# A minibinder against a Nostoc DUF3421 protein

The starting design is a 69-residue minibinder, modelled with its first strand paired to a strand of a DUF3421 domain-containing protein from Nostoc and its first helix resting alongside. All structures and rankings here come from prediction, not measurement.

Target sequence: MYICSTKVDGEYTPGKYYPPNQRCYVSWGGKEYSYKLPLILYKANSWTWGNFPGYIVGNNVAGGTENNGNNTLYFCRAKVDGEYTPGKYYPPNKTCYIPWGGREYIYRSNFQILFAN

Starting design: DIEREQDEAEAILERNRERLEREGIESPFLLRSPDNPPDRIDFVYFDRDGRERYLYADADTGELRIEEA

Co-folded model of the target and the binder:
Amino acid sequence: MYICSTKVDGEYTPGKYYPPNQRCYVSWGGKEYSYKLPLILYKANSWTWGNFPGYIVGNNVAGGTENNGNNTLYFCRAKVDGEYTPGKYYPPNKTCYIPWGGREYIYRSNFQILFAN
Amino acid sequence: DIEREQDEAEAILERNRERLEREGIESPFLLRSPDNPPDRIDFVYFDRDGRERYLYADADTGELRIEEA
């Protein structure tokens, strides 16, 4: 399974990859957006999803930045309509944002973070 | 960091544009994976059957190699 990042306002944002469209879906400002380029793929099944421990650790997988590099964005996932959907974890808010169905969903708990091995 | 990696990847793909066109490879994507050695840049594309295929570039020379399935 692949997850992705793509540029939003000049910086990469973690998102979900949808293979039939070959697009990266990201959430921003309450909405879902999708981009074909630029796109970076991440081989997610080669890493481990785990419950968020309440803070970022050194082996969490980063997929972008915000605020001119001052905030690192990480891959997270949460259940939306019974299915785990990947998105972005934003450390300043301690929140996982999920793109789904044209909207941005917000999880402050009950979400997973991606760990590199 | 990520922007620099993407800029390098795009330069490699542009240097090989004619070869990639001959092979019918339209949209290779930079691929990040724990399996990547530090001296290699990996790309993935999906063929007409939807099968993932790989390209590898030497990070120092930019020489591109198309992996055979």

Binder Leu30 and Arg32 make backbone hydrogen bonds with target Leu41 and Lys43. The binder's helix meets target Lys7 and Tyr12, the loop after its first strand reaches target Trp47, and its sheet covers target Tyr2. Each variant is built from, and compared with, the best design so far, called the incumbent.

## The sheet face and the helix

Phe46Trp + Glu52Ile changes two binder residues that touch target Tyr2: Phe46 also contacts target Leu41, and Glu52 hydrogen-bonds to the tyrosine. The variant ranks far lower, with no reliable placement on the target. Isoleucine cannot supply that hydrogen bond and tryptophan needs more room, but their effects cannot be separated here.

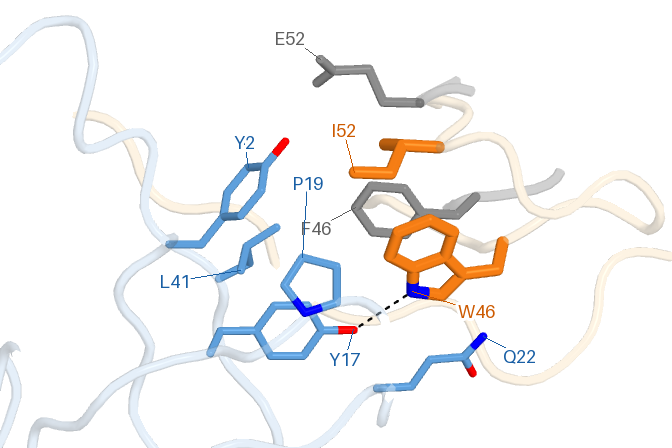
Phe46Trp + Glu52Ile near target Tyr2 and Leu41, with old side chains in gray, new ones in orange and target residues in blue. Here and below, any dashes link polar atoms that lie close in one sampled model; the description keeps to bonds found in a majority of the models.

On the helix, Glu3Trp + Gln6Asp replaces a glutamate salt-bridged to target Lys7 and a glutamine lying against target Tyr12. This pair ranks lower. Trp3 reaches target Gly64 and Thr65, Asp6 stays against the tyrosine, and binder Val44 picks up target Leu41. The added packing may not repay the lost charge pair.

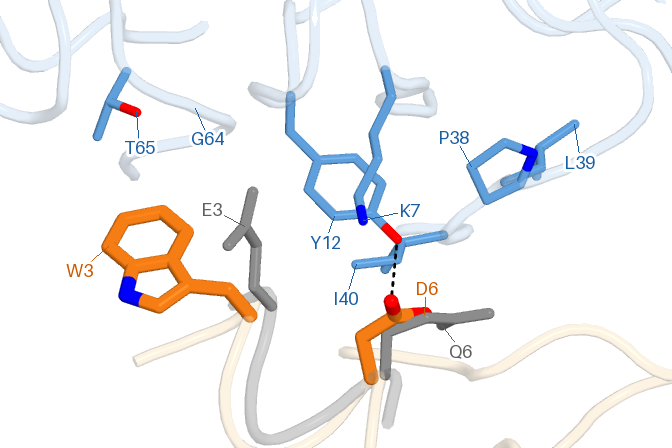
Glu3Trp + Gln6Asp with target Lys7, Tyr12, Gly64 and Thr65.

Gln6Met + Tyr54Trp alters the same glutamine and a third-strand tyrosine that only grazes target Tyr2 and Lys43. It ranks lower, leaving the starting design as incumbent. The predicted arrangement is too uncertain for contacts to explain why.

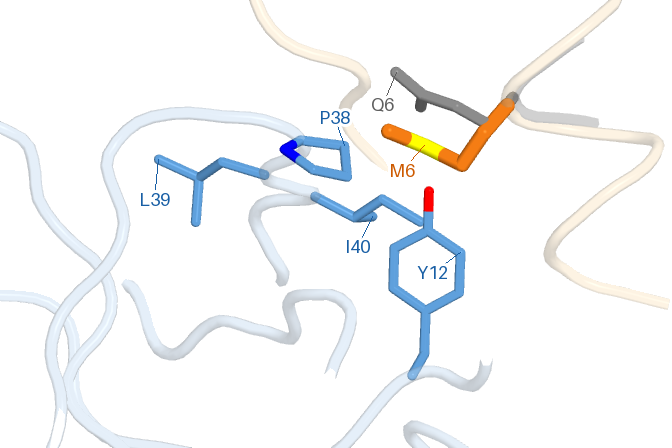
Gln6Met laid onto the earlier design's pose, near target Tyr12 and Ile40.

## The paired strand and its flanks

Phe29Thr + Arg32Ile acts on the binder's first strand, where Phe29 rests on target Leu39 and Leu41, and Arg32 lies across target Ile40 and Tyr42. The variant ranks higher and becomes the incumbent. Both new residues keep those partners, and the backbone pairing holds. Binder Leu31 gains target Tyr42, while binder Phe46 leaves target Leu41. Threonine and isoleucine are beta-branched and favor strand conformations, and isoleucine plausibly suits its hydrophobic neighbors better than charged arginine does. Either change could be responsible.

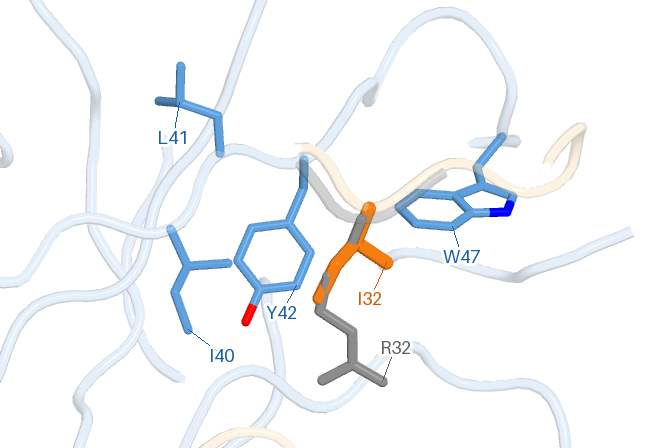
Arg32Ile beside target Ile40, Leu41, Tyr42 and Trp47.

Ile2Leu + Ser33Pro involves a helix residue now touching target Tyr12 and Ile40, and a loop serine against target Lys43. The result ranks higher, and both changes carry forward. Leu2 keeps those contacts and adds target Gly63. Pro33 makes a backbone hydrogen bond to target Lys43 and takes over the contact with target Trp47 from binder Pro34. Binder Asp35 gains a salt bridge to the same lysine, though binder Leu31 loses target Tyr42. Proline may hold the loop in a useful shape, and leucine generally suits helices better than isoleucine.

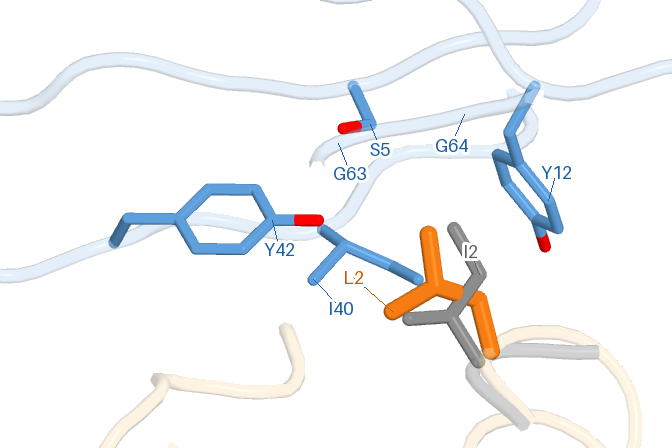
Ile2Leu among target Tyr12, Ile40 and Gly63.

Leu2Ile + Gln6Glu reverts the leucine that sits among target Tyr12, Ile40 and Gly63, and puts a charge where Gln6 meets target Ile40. It ranks far lower. Ile2 retains the same partners and Glu6 hydrogen-bonds to target Tyr12, but binder Pro33 loses target Lys43 and Trp47. Binder Tyr54 and Pro34, respectively, form hydrogen bonds to those residues instead. The cost may lie in the rearranged loop or in a carboxylate near a hydrophobic patch.

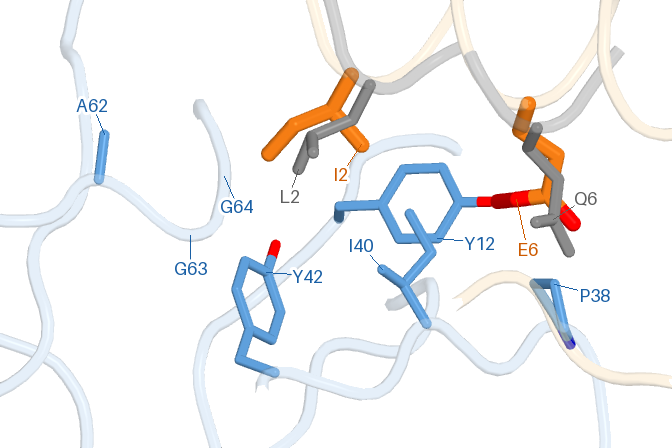
Leu2Ile + Gln6Glu near target Tyr12, Ile40 and Gly63.

In Leu2Phe + Val44Asp, that leucine changes along with a second-strand valine in slight contact with target Tyr2 and Leu41. The ranking is far lower, and no dependable complex emerges. Phenylalanine may crowd the helix site, while aspartate is a poor strand former and is costly to shield from water.

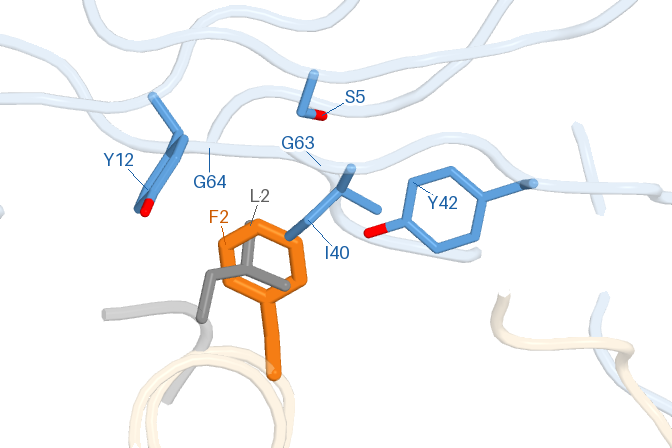
Leu2Phe with target Tyr12, Ile40, Tyr42 and Gly63.

## Around target Tyr2

Glu52Trp + Tyr54Leu replaces the glutamate hydrogen-bonded to target Tyr2 and a binder tyrosine that skims the same residue. This variant ranks lower than the incumbent. Neither new side chain keeps a consistent contact, and binder Leu31 trades target Tyr2 for target Tyr42. Although binder Asp42 gains a salt bridge to target Lys43, the loss of contact around target Tyr2 probably matters more.

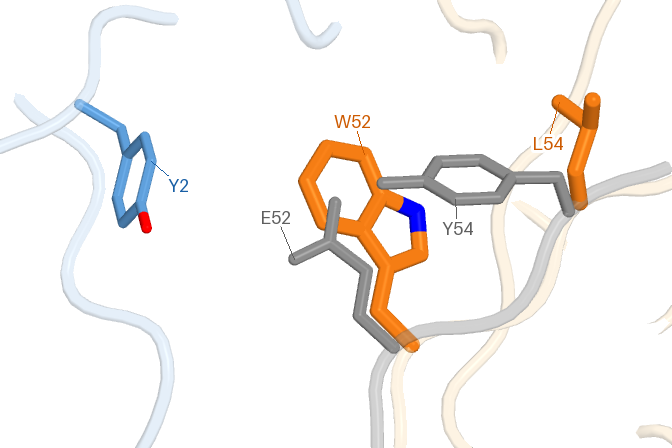
Glu52Trp + Tyr54Leu beside target Tyr2.

Gln6Met + Glu52Asn changes the glutamine against target Ile40 and, again, the glutamate bonded to target Tyr2. It ranks lower. Met6 keeps the glutamine's contact, and the shorter Asn52 preserves the hydrogen bond but no longer lies against the tyrosine. Binder Pro33 cedes target Lys43 and Trp47 to binder Pro34, and binder Tyr54 hydrogen-bonds to target Tyr2. Glutamate's length may count as well as its polarity, though the methionine and the altered loop complicate that reading.

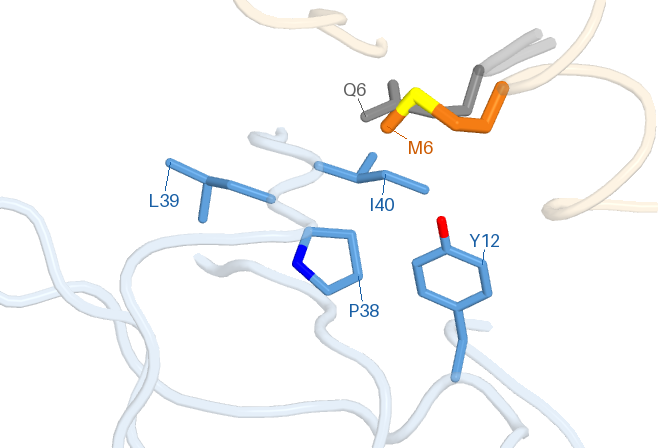
Gln6Met near target Tyr12, Pro38, Leu39 and Ile40.

Arg19Leu + Phe46Trp involves a helix arginine with no lasting target contact and a phenylalanine now resting on target Gln22. The pair ranks higher and is kept. Leu19 also makes no steady contact, while Trp46 only brushes target Tyr2, Tyr17, Gln22 and Leu41, so the contacts do not clearly explain the gain. The broader ring may cover this surface better, or leucine may help the binder's own fold. Tryptophan is tolerated here, which points to Glu52Ile or the different background as the trouble in the first variant.

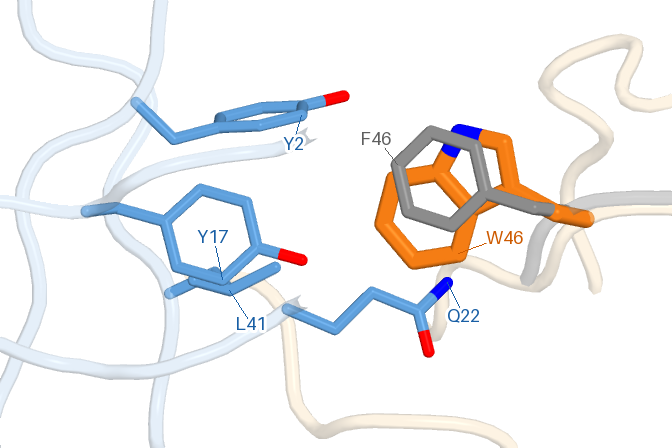
Phe46Trp among target Tyr2, Tyr17, Gln22 and Leu41.

## Both sides of target Ile40

Ile32Phe + Trp46Lys changes that lightly engaged tryptophan and the strand isoleucine, which now contacts target Ile40, Tyr42 and Trp47. The variant ranks far lower and cannot be placed with confidence. A rigid phenyl ring could disturb the strand pairing, and lysine brings charge to a largely aromatic surface. Either might account for the drop.

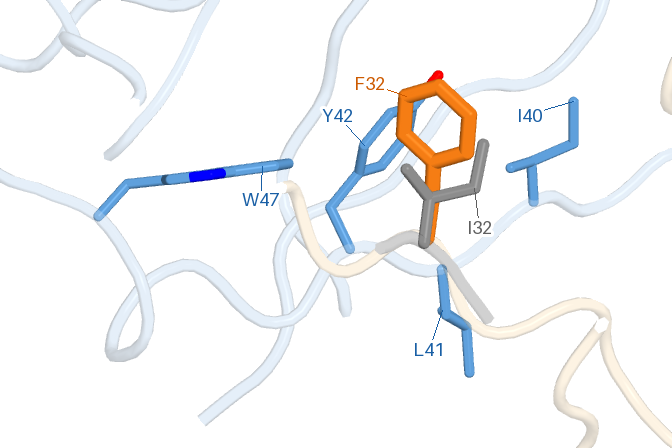
Ile32Phe laid onto the earlier design's pose, with target Ile40, Tyr42 and Trp47.

With Leu2Val + Gln6Ile, the changes fall on the leucine among target Tyr12, Ile40 and Gly63 and on a glutamine now only loosely touching target Tyr12 and Pro38 through Ile40. It ranks far below the incumbent. Ile6 settles against target Tyr12 and Ile40, but Val2 scarcely reaches the latter. Binder Glu3 loses its salt bridge, and binder Leu31 loses target Lys43. Valine looks too short for the site, and two beta-branched residues may also unsettle the helix.

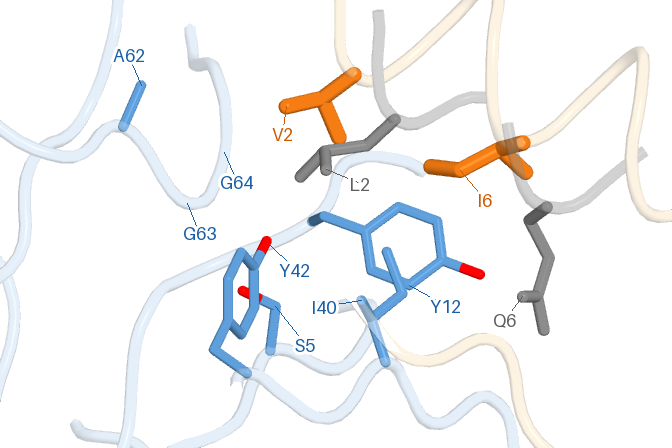
Leu2Val + Gln6Ile near target Tyr12, Ile40 and Gly63.

## The target's lysines and the binder's sheet

Glu3Ser + Asp35Tyr replaces two acidic residues: Glu3 pairs with target Lys7 and leans on target Tyr12, and Asp35 pairs with target Lys43. This combination ranks far lower, with no trustworthy pose. Neither replacement can form a salt bridge, a plausible cause, although the share of each is unknown.

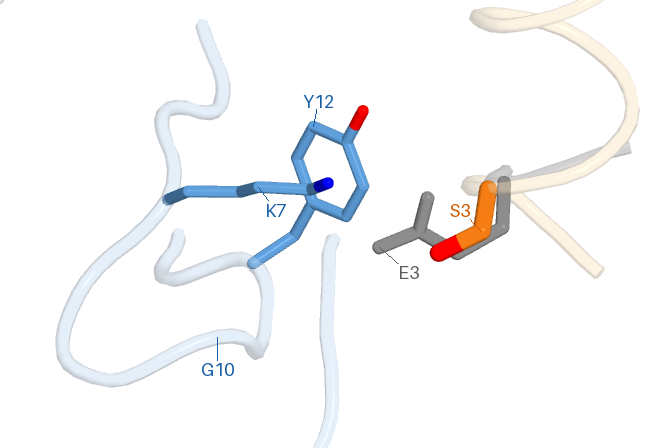
Glu3Ser with target Lys7, Gly10 and Tyr12.

Asp42Tyr + Val44Ile alters marginal contacts on the binder's second strand, Asp42 with target Lys43 and Val44 with target Tyr2 and Leu41. The variant ranks lower. The new tyrosine finds no stable partner, while Ile44 meets target Tyr2 and binder Tyr54 hydrogen-bonds to it. These gains do not explain the result; removing a negative charge near the lysine may contribute.

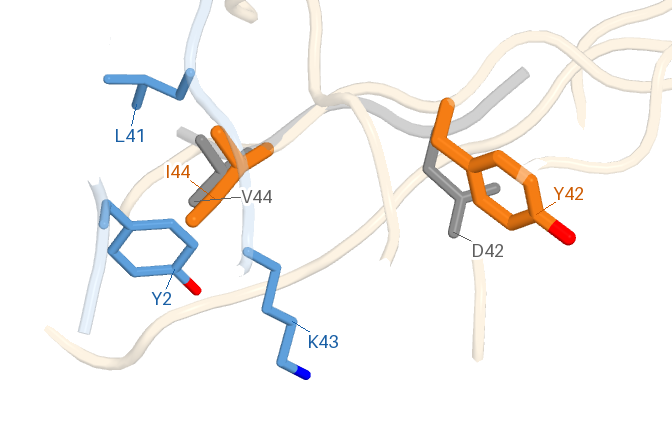
Asp42Tyr + Val44Ile near target Tyr2, Leu41 and Lys43.

Asp42Leu + Glu52Leu puts leucines in place of that aspartate near target Lys43 and the glutamate bonded to target Tyr2. It ranks far lower. The binder shifts, bringing Leu52 to target Tyr12 and its Thr29 to target Ile40, with the new Leu42 unengaged. Binder Leu2 loses target Tyr12 and Ile40, and binder Glu3 loses target Lys7. One or both of the replaced acids may help set the binder's orientation, since polar contacts are more directional than hydrophobic ones.

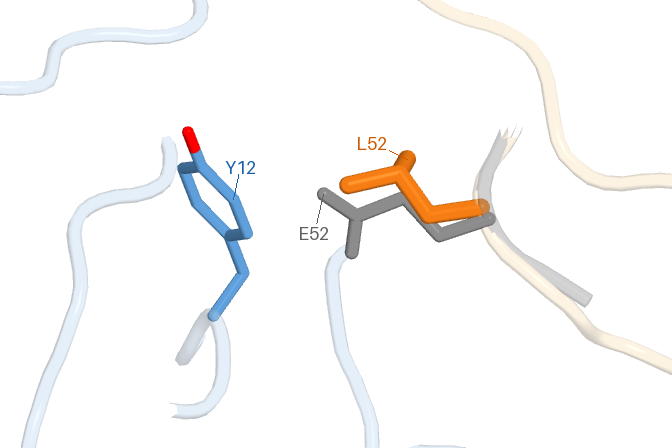
Glu52Leu beside target Tyr12, with the old binder laid onto the new pose.

Glu3Leu + Leu31Trp changes the glutamate at target Lys7 and Tyr12, and the strand leucine that contacts target Tyr2, Leu41 and Lys43. The pair ranks far lower, and its position on the target is unresolved. Leucine cannot keep the salt bridge, and tryptophan may be too bulky for the middle of the interface.

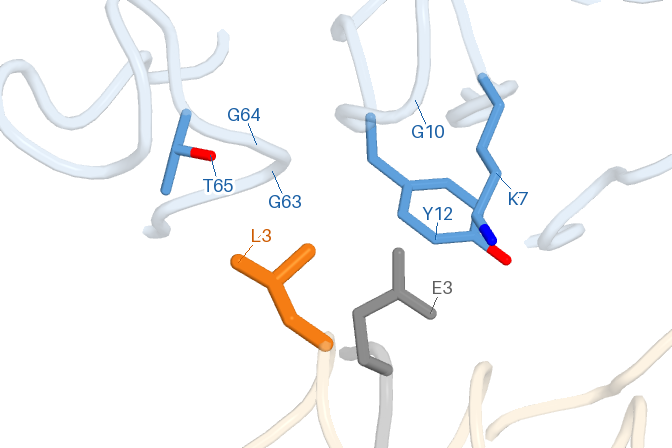
Glu3Leu with target Lys7, Tyr12 and Gly63.

## The whole interface

The best design carries Ile2Leu + Arg19Leu + Phe29Thr + Arg32Ile + Ser33Pro + Phe46Trp. It ranks far higher than the start, and its interface is confidently predicted.

Final design: DLEREQDEAEAILERNRELLEREGIESPTLLIPPDNPPDRIDFVYWDRDGRERYLYADADTGELRIEEA

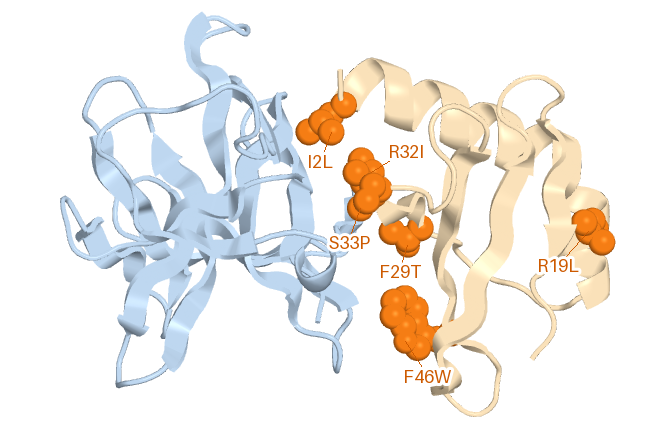
The final complex, with the target in pale blue, the binder in pale orange and side chains that differ from the start as orange spheres.

The predictions favor a binder strand paired with the backbone of target Leu41 and Lys43 and carrying compact, mostly hydrophobic side chains: Thr29, Leu30, Leu31 and Ile32. After it, they favor binder Pro33 against target Lys43 and Trp47. On the helix, they favor Leu2 among target Tyr12, Ile40 and Gly63. Binder Trp46 and Leu19 accompany a gain, but neither makes firm target contact.

Around this core, the predictions favor acidic binder residues: Glu3 for target Lys7, Asp35 for target Lys43 and Glu52 for target Tyr2. Because changes come in pairs, each single-position preference is an inference. On that evidence, the things to avoid are removing those acids, replacing binder Gln6 or Asp42, putting aromatic rings at binder positions 2, 31 or 32, shortening position 2, and introducing charge at positions 44 or 46.